# Fitting a nanobody to a Lon proteolytic domain

The starting design is a nanobody that sits against helices and a neighboring strand of its target, a Lon proteolytic domain-containing protein from Chlorellaceae.

Target: MPAGGVPKDGPSAGVTLAVALVSLFTGRCVRADTALTGELTLRGLVLPVGGVKEKVLAAKAAGMRQVILPSRNLKDVEMELTEEEKMGIILTPAERLDQVLRAAFDPPIGLIPAEVGYPVARL

Starting binder: EVQLVESGGGLVQAGGSLRLFCAASGFTLSDYYVAWLRQAPGKRREWVALIDTDGFTDYADSVKDRFTISRDNAKNTVSLQMNSLKPEDTAIYFCARYSPGYGWLWGQGTQVTVSS

Co-folded model of the target and the binder:
């Protein structure tokens, strides 16, 4: 393999879709006050997205208490939103799917060992 | 008390180097998303570099390949190595950690001045 290194990821799903599938297969509800954004690789990494300001403001307008967003998008929120715009909403950064799942469900989902990876194998 | 203290700022000629340090007390810095931000006079605060809890790093395009963020867990510090400094890098540099629900905890900042 001339390129070596990182294997090519196949089709990815958004964080929202992945969490919805986990919710369906575990029978557990996502927290009603929580919005999610981000793209997810097949290896379970959460990638940054565009338009994060608009997504945070929309979630706030919809009455959400928490937005789970890519950790790499926190800089965009700090640069793009005022303190008033950030009031009343908890921004929860995530780099990996397991972090998303811990924040999106109450109690947190622990369907895989925390040290080895992502929960979809038990679905 | 929980706080962050920046150090290492100063006056340096263009092309020079400077290393900033961010020391945490009252908490374990490696448990948090940590960033360096900067603010030049009359300008909006902008991000410079970040390091997450797993050690992933990222940089603003304007400083990429010139600045390096790193963490020393034994000393409970994060540092920013700044090479090939330019006058436009002149700013107050802040270290910050992020805590969901509480937002950013800021240090007081350290002044970096790059002369031509």
């Amino acid at each position: 393999m001339p390129a070596g290194g990182v294997p090519k990821d196949g089709p990815s799903a958004g964080v929202t879709l992945a969490v919805a599938l986990v919710s369906l297969f575990t029978g557990r509800c996502v927290r009603a006050d929580t919005a999610l954004t981000g793209e997810l690789t097949l290896r379970g990494l959460v990638l940054p997205v565009g338009g994060v300001k608009e997504k945070v403001l929309a979630a706030k307008a919809a009455g959400m208490r928490q937005v789970i967003l890519p950790s790499r998008n926190l800089k965009d929120v700090e640069m793009e939103l005022t303190e008033e715009e950030k009031m009343g909403i908890i921004l929860t950064p995530a780099e990996r799917l397991d972090q998303v799942l811990r924040a999106a469900f109450d109690p947190p989902i622990g369907l895989i060992p925390a040290e080895v990876g992502y929960p979809v194998a038990r679905l | 008390e929980v706080q962050l203290v920046e150090s290492g700022g100063g006056l340096v000629q263009a092309g020079g180097s400077l290393r900033l340090f961010c020391a945490a007390s009252g908490f374990t810095l490696s448990d948090y998303y940590v960033a360096w931000l900067r603010q030049a006079p009359g300008k909006r605060r902008e991000w410079v570099a970040l390091i997450d809890t797993d050690g992933f790093t990222d940089y603003a395009d304007s400083v990429k390949d010139r600045f390096t963020i790193s963490r020393d867990n034994a000393k409970n510090t994060v540092s920013l190595q700044m090479n090939s400094l330019k006058p436009e890098d002149t700013a107050i540099y802040f270290c910050a950690r992020y805590s969901p629900g509480y937002g950013w905890l800021w240090g007081q900042g350290t002044q970096v001045t790059v002369s031509s």

All structures and outcomes here are computed predictions, unverified by experiment. Numbering runs sequentially along each chain rather than by an antibody scheme.

The binder's CDR3 loop sets Tyr98 and Trp104 against target Leu74. CDR1 and CDR2 meet target Ser71, Arg72 and Arg96, while the framework rests on target Lys75 and Met79. Each variant is made from, and compared with, the incumbent: the best design so far.

## Y33F

Binder Tyr33 rests against target Ser71. Should we expect Y33F to leave binding intact, or change it?

Result: Predicted binding changes for the worse. No reliable pose emerges. Only a hydroxyl is removed, so a ring here may need its polar tip.

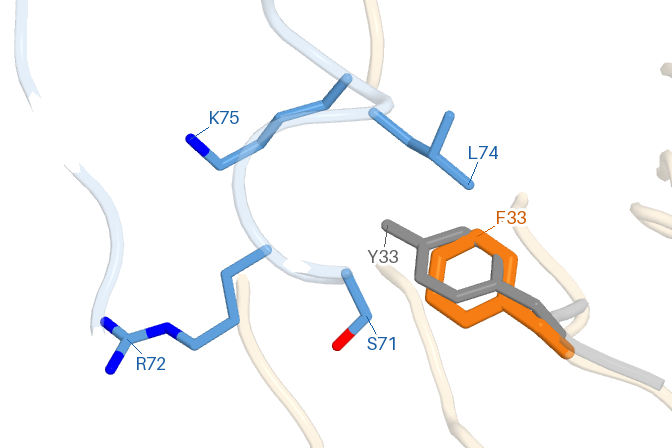
Y33F overlaid on the earlier pose near target Ser71 and Leu74, with the old side chain gray, the new one orange and target residues blue. Here and below, any dashes link polar atoms that lie close in one sampled model; the description keeps to bonds found in a majority of the models.

## W104S

Binder Trp104 touches target Leu74 and hydrogen-bonds to Glu78. Does W104S sacrifice binding strength?

Result: Yes, predicted strength falls. The binder cannot be placed with confidence, suggesting that this interface leans on the indole as it currently stands.

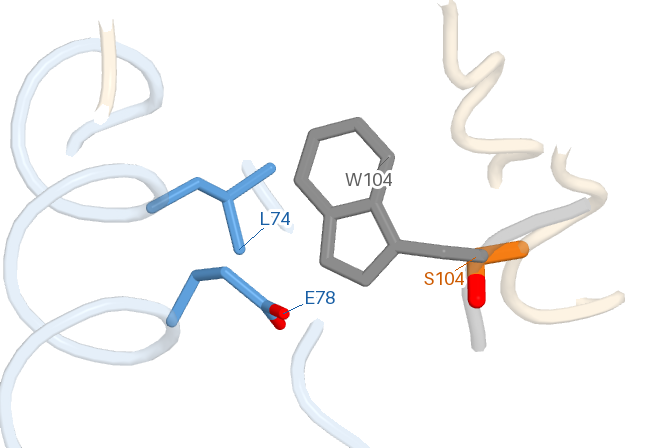
W104S overlaid on the earlier pose, with target Leu74 and Glu78.

## Y33F+D54P+P100S

Binder Tyr33 meets target Ser71, Asp54 pairs with target Arg96 near the like-charged Glu95, and Pro100 touches target Thr92. After these substitutions, how does the binder compare with the incumbent?

Result: It is predicted to bind worse. Its placement is uncertain, and because Y33F hurts alone, the other substitutions cannot be judged.

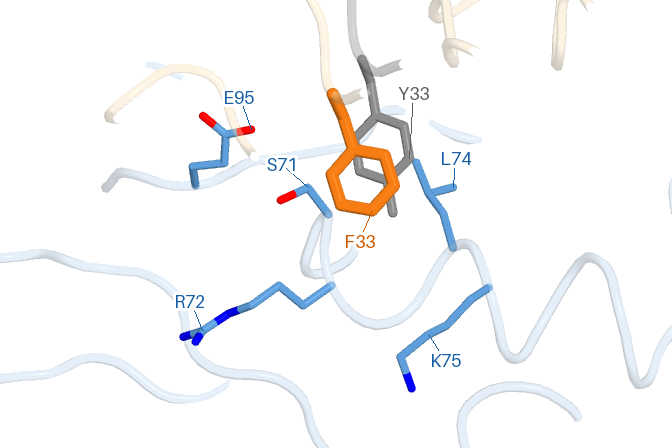
Y33F with target Ser71, Leu74 and Glu95.

## Y98M

Binder Tyr98 lies against target Leu74, Leu91 and Pro93, hydrogen-bonding to the Leu91 backbone. How does Y98M alter the interaction?

Result: The modelled interaction is diminished. The pose is unresolved; methionine is hydrophobic, but probably cannot replace a flat ring bearing a hydrogen-bond donor.

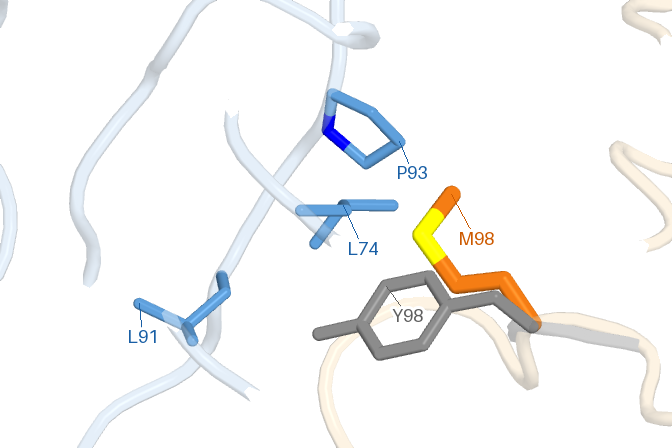
Y98M overlaid on the earlier pose, with target Leu74, Leu91 and Pro93.

## V34T+L50Q+F56Y

Binder Val34 and Leu50 make no lasting contact, while Phe56 leans on target Arg72. This variant and the incumbent bind about equally: true or false?

Result: False; it is predicted to bind better and becomes the incumbent. Tyr56 keeps the arginine contact, Gln50 grazes target Ser71, Arg72 and Lys75, and binder Asp52 gains a hydrogen bond to target Ser71 and packing against Glu95. Glutamine may suit this polar patch, though no substitution is isolated.

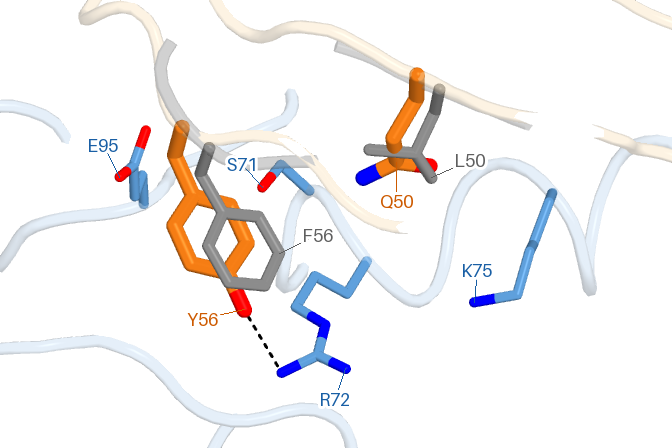
F56Y and L50Q with target Ser71, Arg72 and Lys75.

## D52Y+Y98L+G101E

Binder Asp52 hydrogen-bonds to target Ser71, Tyr98 holds the target's Leu91 patch, and Gly101 brushes target Ile90. Is this variant an improvement?

Result: No, it is a large predicted regression. No dependable pose appears. Removing the hydrogen-bonding groups of Asp52 and Tyr98 is one plausible cause.

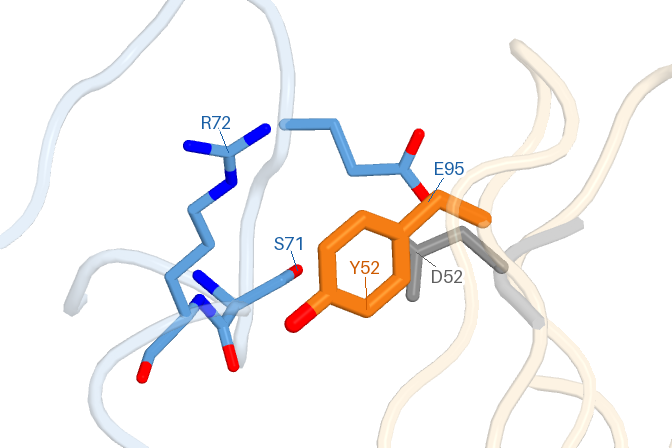
D52Y with target Ser71, Arg72 and Glu95.

## Y33V+Q50L+W104S

Binder Tyr33 now bonds to the target's Ser71 backbone and touches Leu74. Gln50 grazes the same helix, and Trp104 holds target Leu74 and Glu78. Should we expect binding to stay intact, or change?

Result: Predicted binding becomes far worse. The pose is unclear. W104S has already hurt alone and may contribute again.

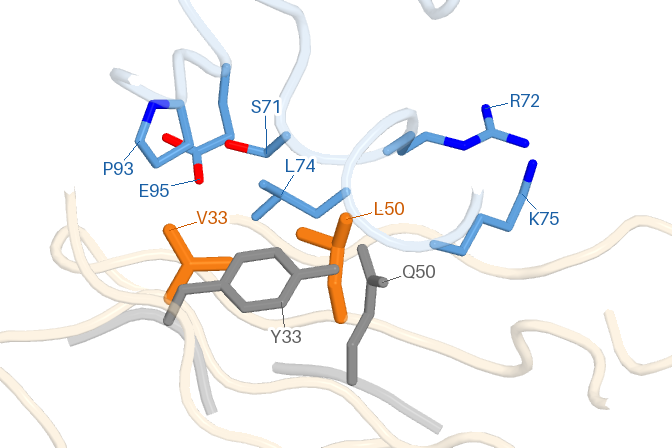
Y33V and Q50L with target Ser71, Leu74 and Lys75.

## S30D+Q50L+T53S

Binder Ser30 has no stable contact, Gln50 skims the target's Ser71 helix, and Thr53 just reaches target Gln99. Do these substitutions sacrifice binding strength?

Result: Yes, computed strength drops. No trustworthy pose remains, and such light original contacts do not explain the loss.

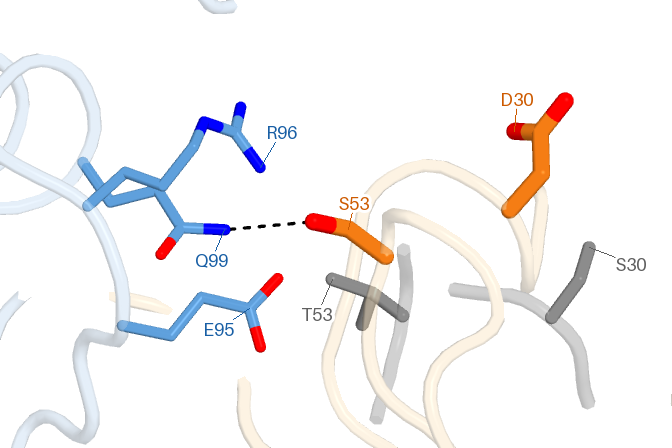
T53S and S30D with target Glu95, Arg96 and Gln99.

## Y56R+Y98F+G101S

Binder Tyr56 rests on target Arg72, Tyr98 bonds to the target's Leu91 backbone, and Gly101 grazes target Ile90. How does this variant compare with the incumbent?

Result: It is predicted to bind far worse. Without a settled pose, the reasons are tentative: Arg56 may repel target Arg72, and Phe98 lacks the bonding hydroxyl.

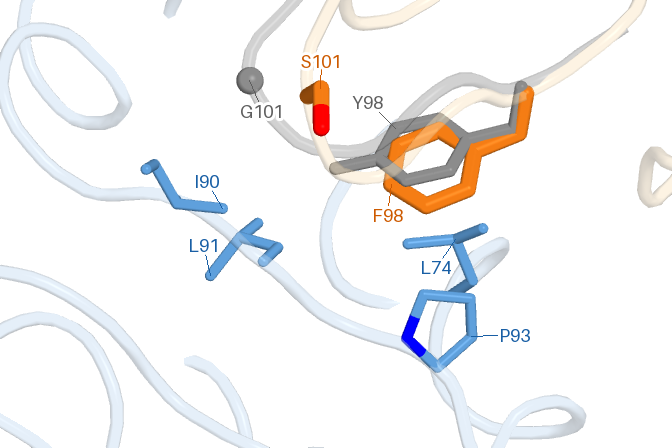
Y98F and G101S overlaid on the earlier pose, with target Ile90, Leu91 and Pro93.

## Y33V

Binder Tyr33 presses against target Ser71 and Leu74 and bonds to the serine's backbone. How does Y33V alone alter the interaction?

Result: The modelled interaction is greatly enhanced, making this the incumbent. Val33 keeps the Leu74 contact and the pose shifts. The target's backbone gains hydrogen bonds from binder Gln50, at Ser71, and binder Arg44, at Glu78 and Met79.

A compact side chain probably lets the binder settle differently, whereas phenylalanine keeps tyrosine's bulk without its hydroxyl. In the earlier combination, Q50L and W104S masked this benefit.

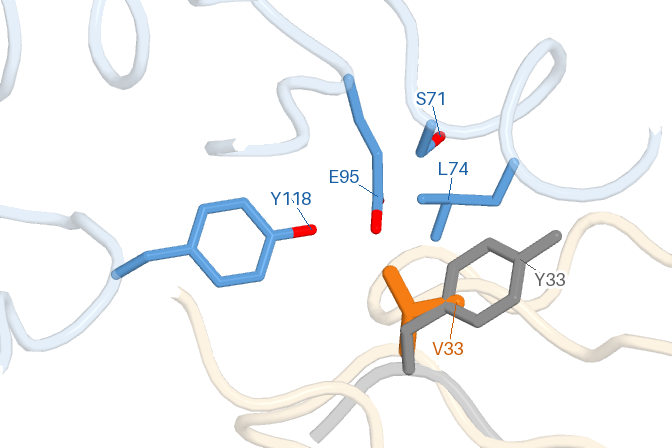
Y33V with target Ser71, Leu74 and Glu95.

## V33Y+Y98F+Y102T

Binder Val33 touches target Leu74, Tyr98 bonds to target Leu91, and Tyr102 has no regular partner. This variant binds about as well as the incumbent: true or false?

Result: False; predicted binding is far worse. The binder finds no clear position. Restoring the bulky Tyr33 likely undoes the gain, and losing the Tyr98 hydroxyl may add to the cost.

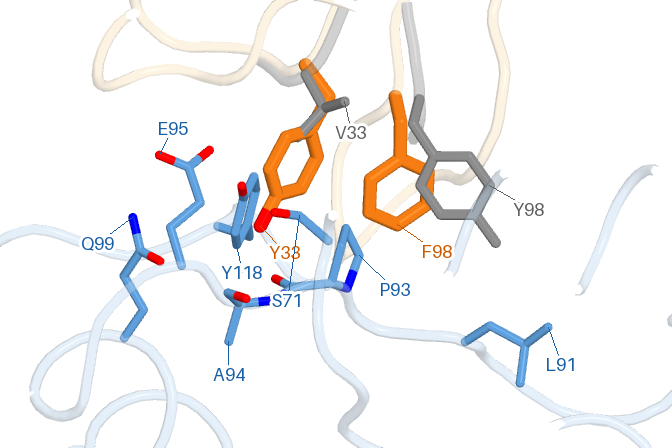
Y98F and V33Y overlaid on the earlier pose, with target Ser71, Leu91 and Pro93.

## V33Y+Q50L+Y98F

Binder Val33 meets target Leu74, while Gln50 and Tyr98 bond to the target's backbone at Ser71 and Leu91. Does this variant improve binding?

Result: No, predicted binding regresses sharply. Its placement is unreliable. Besides the bulk returning at position 33, a likely cost is that leucine and phenylalanine cannot make those hydrogen bonds.

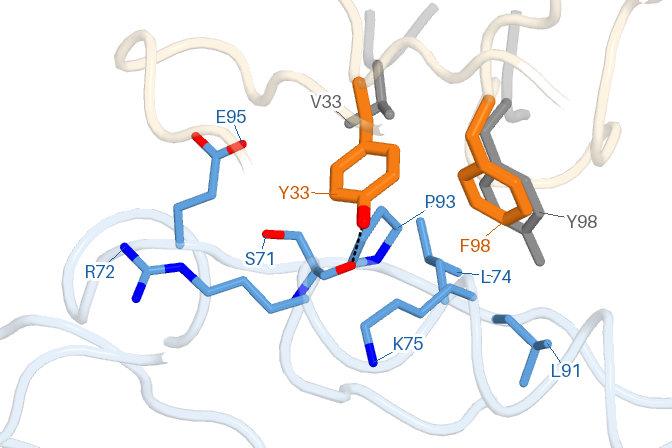
V33Y and Y98F with target Ser71, Leu74 and Leu91.

## Y32G+Y56H+Y102K

Of these binder tyrosines, only Tyr56 has a steady partner, target Arg72. Should we expect the substitutions to leave binding intact?

Result: No, computed binding worsens. The pose moves, none of the new residues holds a contact, and binder Arg44 loses its bond to target Glu78. Glycine might loosen CDR1, but its effect is not isolated.

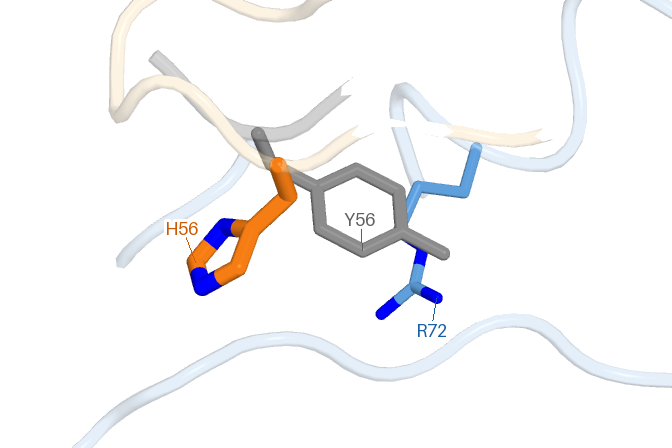
Y56H with target Arg72.

## D31Y+Y56K+Y98W

Binder Asp31 has no consistent contact, Tyr56 touches target Arg72, and Tyr98 covers target Leu74, Leu91 and Pro93. Does this variant give up binding strength?

Result: Yes, predicted strength declines. Trp98 preserves the packing and backbone bond, but Lys56 leaves Arg72 and only brushes target Leu45. Tyr31 grazes target Glu115, and binder Arg44 loses its backbone bonds. Lysine may be a poor neighbor for the target's arginine.

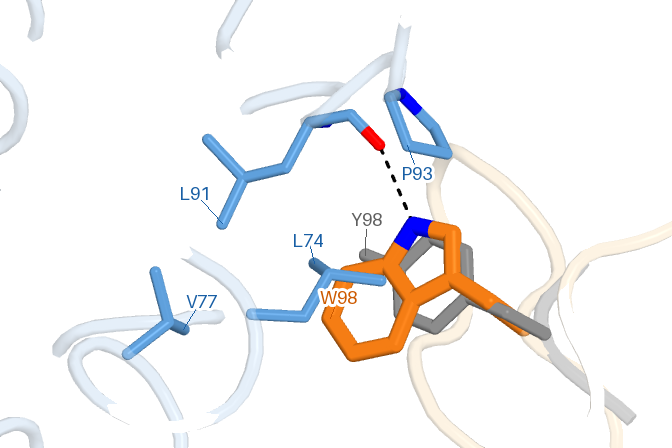
Y98W with target Leu74, Leu91 and Pro93.

## Y102Q

Binder Tyr102 makes no persistent contact. Following Y102Q, how does the binder compare with the incumbent?

Result: It is predicted to bind comparably, so the incumbent stays. Gln102 also lacks a partner, which probably explains the tolerance. Binder Arg44 loses its bonds to target Glu78 and Met79, suggesting they are dispensable.

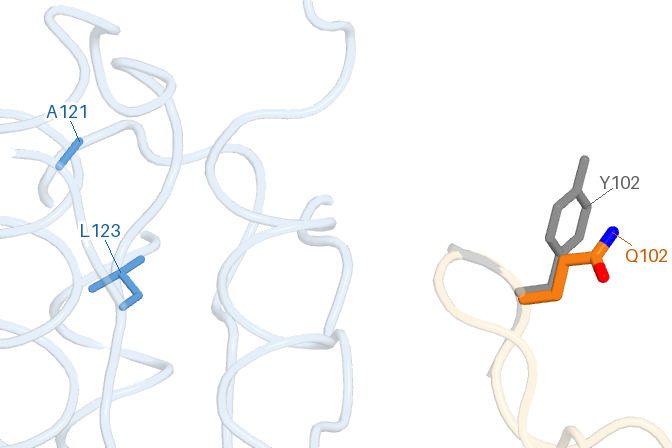
Y102Q with target Ala121 and Leu123.

## G101Y+Y102Q+W104S

Binder Gly101 skims target Ile90, Tyr102 has no steady partner, and Trp104 holds target Leu74 and Glu78. How do these substitutions alter the interaction?

Result: The predicted interaction is greatly enhanced, and the variant becomes the incumbent. Tyr101 lies against target Arg31, Asp33, Arg65 and Gln66, hydrogen-bonding to Asp33 and Arg65 and, through its backbone, to Gln66. Gln102 grazes target Ile90, and Ser104 holds no contact.

As the pose shifts, binder Val33 moves from target Leu74 to Pro93, Gln50 picks up Leu74, and Trp47 gains target Met79. Binder Tyr98 and Arg44 lose their bonds to the target's Leu91 and Glu78 backbone. The newly reached polar patch plausibly outweighs the loss of Trp104, although G101Y is not tested alone.

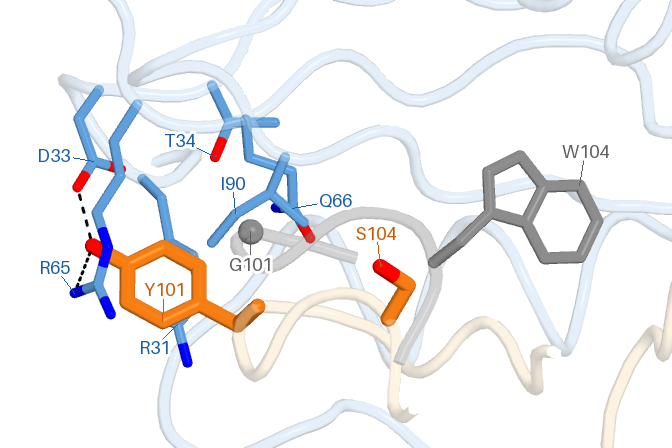
G101Y and W104S with target Arg31, Asp33, Arg65 and Gln66, the earlier binder overlaid on the variant's pose.

## Y56H

Binder Tyr56 still lies against target Arg72. Y56H and the incumbent bind about equally: true or false?

Result: True, as modelled, and the incumbent is retained. His56 keeps the contact, so a smaller ring seems sufficient. Binder Gln50 gains a hydrogen bond to target Ser71, while Pro100 loses touch with target Ala103.

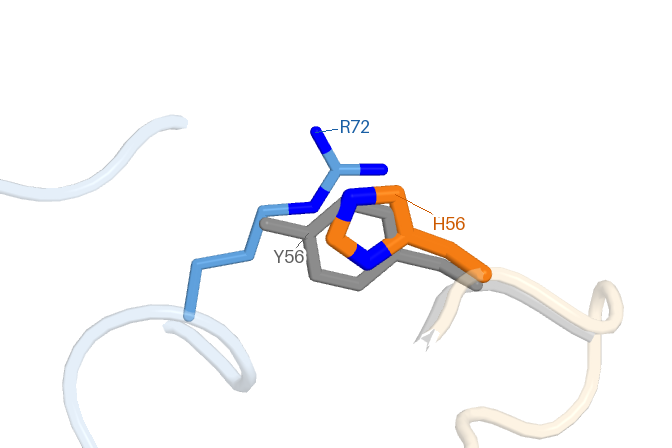
Y56H beside target Arg72.

## V33S+D58N+Y101S

Binder Val33 touches target Pro93, Asp58 forms a salt bridge with target Lys75, and Tyr101 fills the patch around target Asp33. Is this variant an improvement?

Result: No, it is a large computed regression. No convincing pose remains. Losing a hydrophobic contact, a charge pair and the tyrosine's reach could each contribute.

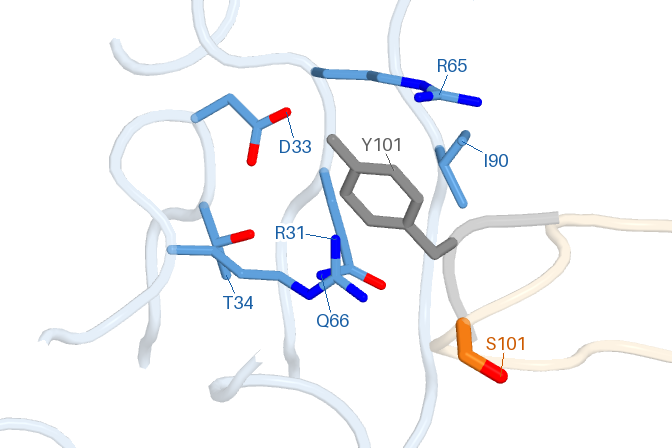
Y101S overlaid on the earlier pose, with target Arg31, Asp33, Arg65 and Gln66.

## What the target wants

The best design carries Y33V+V34T+L50Q+F56Y+G101Y+Y102Q+W104S. Its interface is confidently modelled, and it is predicted to bind far better than the start.

Final binder: EVQLVESGGGLVQAGGSLRLFCAASGFTLSDYVTAWLRQAPGKRREWVAQIDTDGYTDYADSVKDRFTISRDNAKNTVSLQMNSLKPEDTAIYFCARYSPYQGSLWGQGTQVTVSS

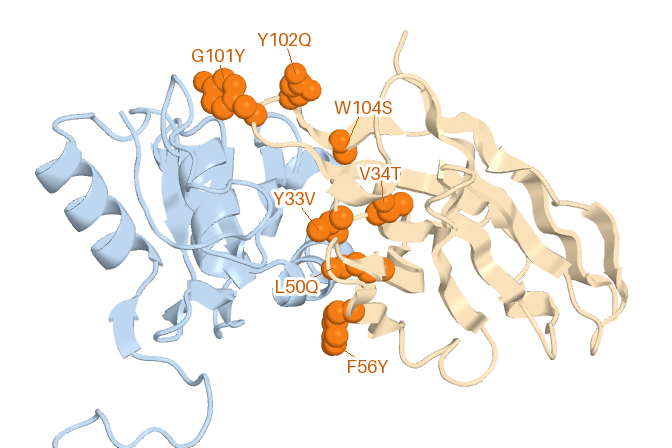
The final complex, with the target pale blue, the binder pale orange and side chains that differ from the start as orange spheres.

In CDR3, the predictions favor aromatic side chains that can also hydrogen-bond. Binder Tyr98 covers target Leu74 and Pro93 and now bonds to Glu78, while Tyr101 reaches the charged patch at target Asp33 and Arg65. Removing Trp104 succeeds only alongside G101Y and Y102Q.

Elsewhere they favor a compact hydrophobic residue at binder position 33, polar Gln50 and Asp52 facing target Ser71, and tyrosine or histidine at 56 against target Arg72. Supporting contacts, not tested singly, include binder Trp47 on the target's Lys75 to Met79 stretch, Thr53 bonding to target Glu95 and Gln99, and salt bridges from binder Asp58 and Arg45 to target Lys75 and Glu83.

The predictions disfavor a bulky ring at binder position 33 and stripping position 98 of its hydrogen-bonding ring. Leucine at 50 and a positive charge at 56 also look worth avoiding, though that evidence comes only from combined substitutions.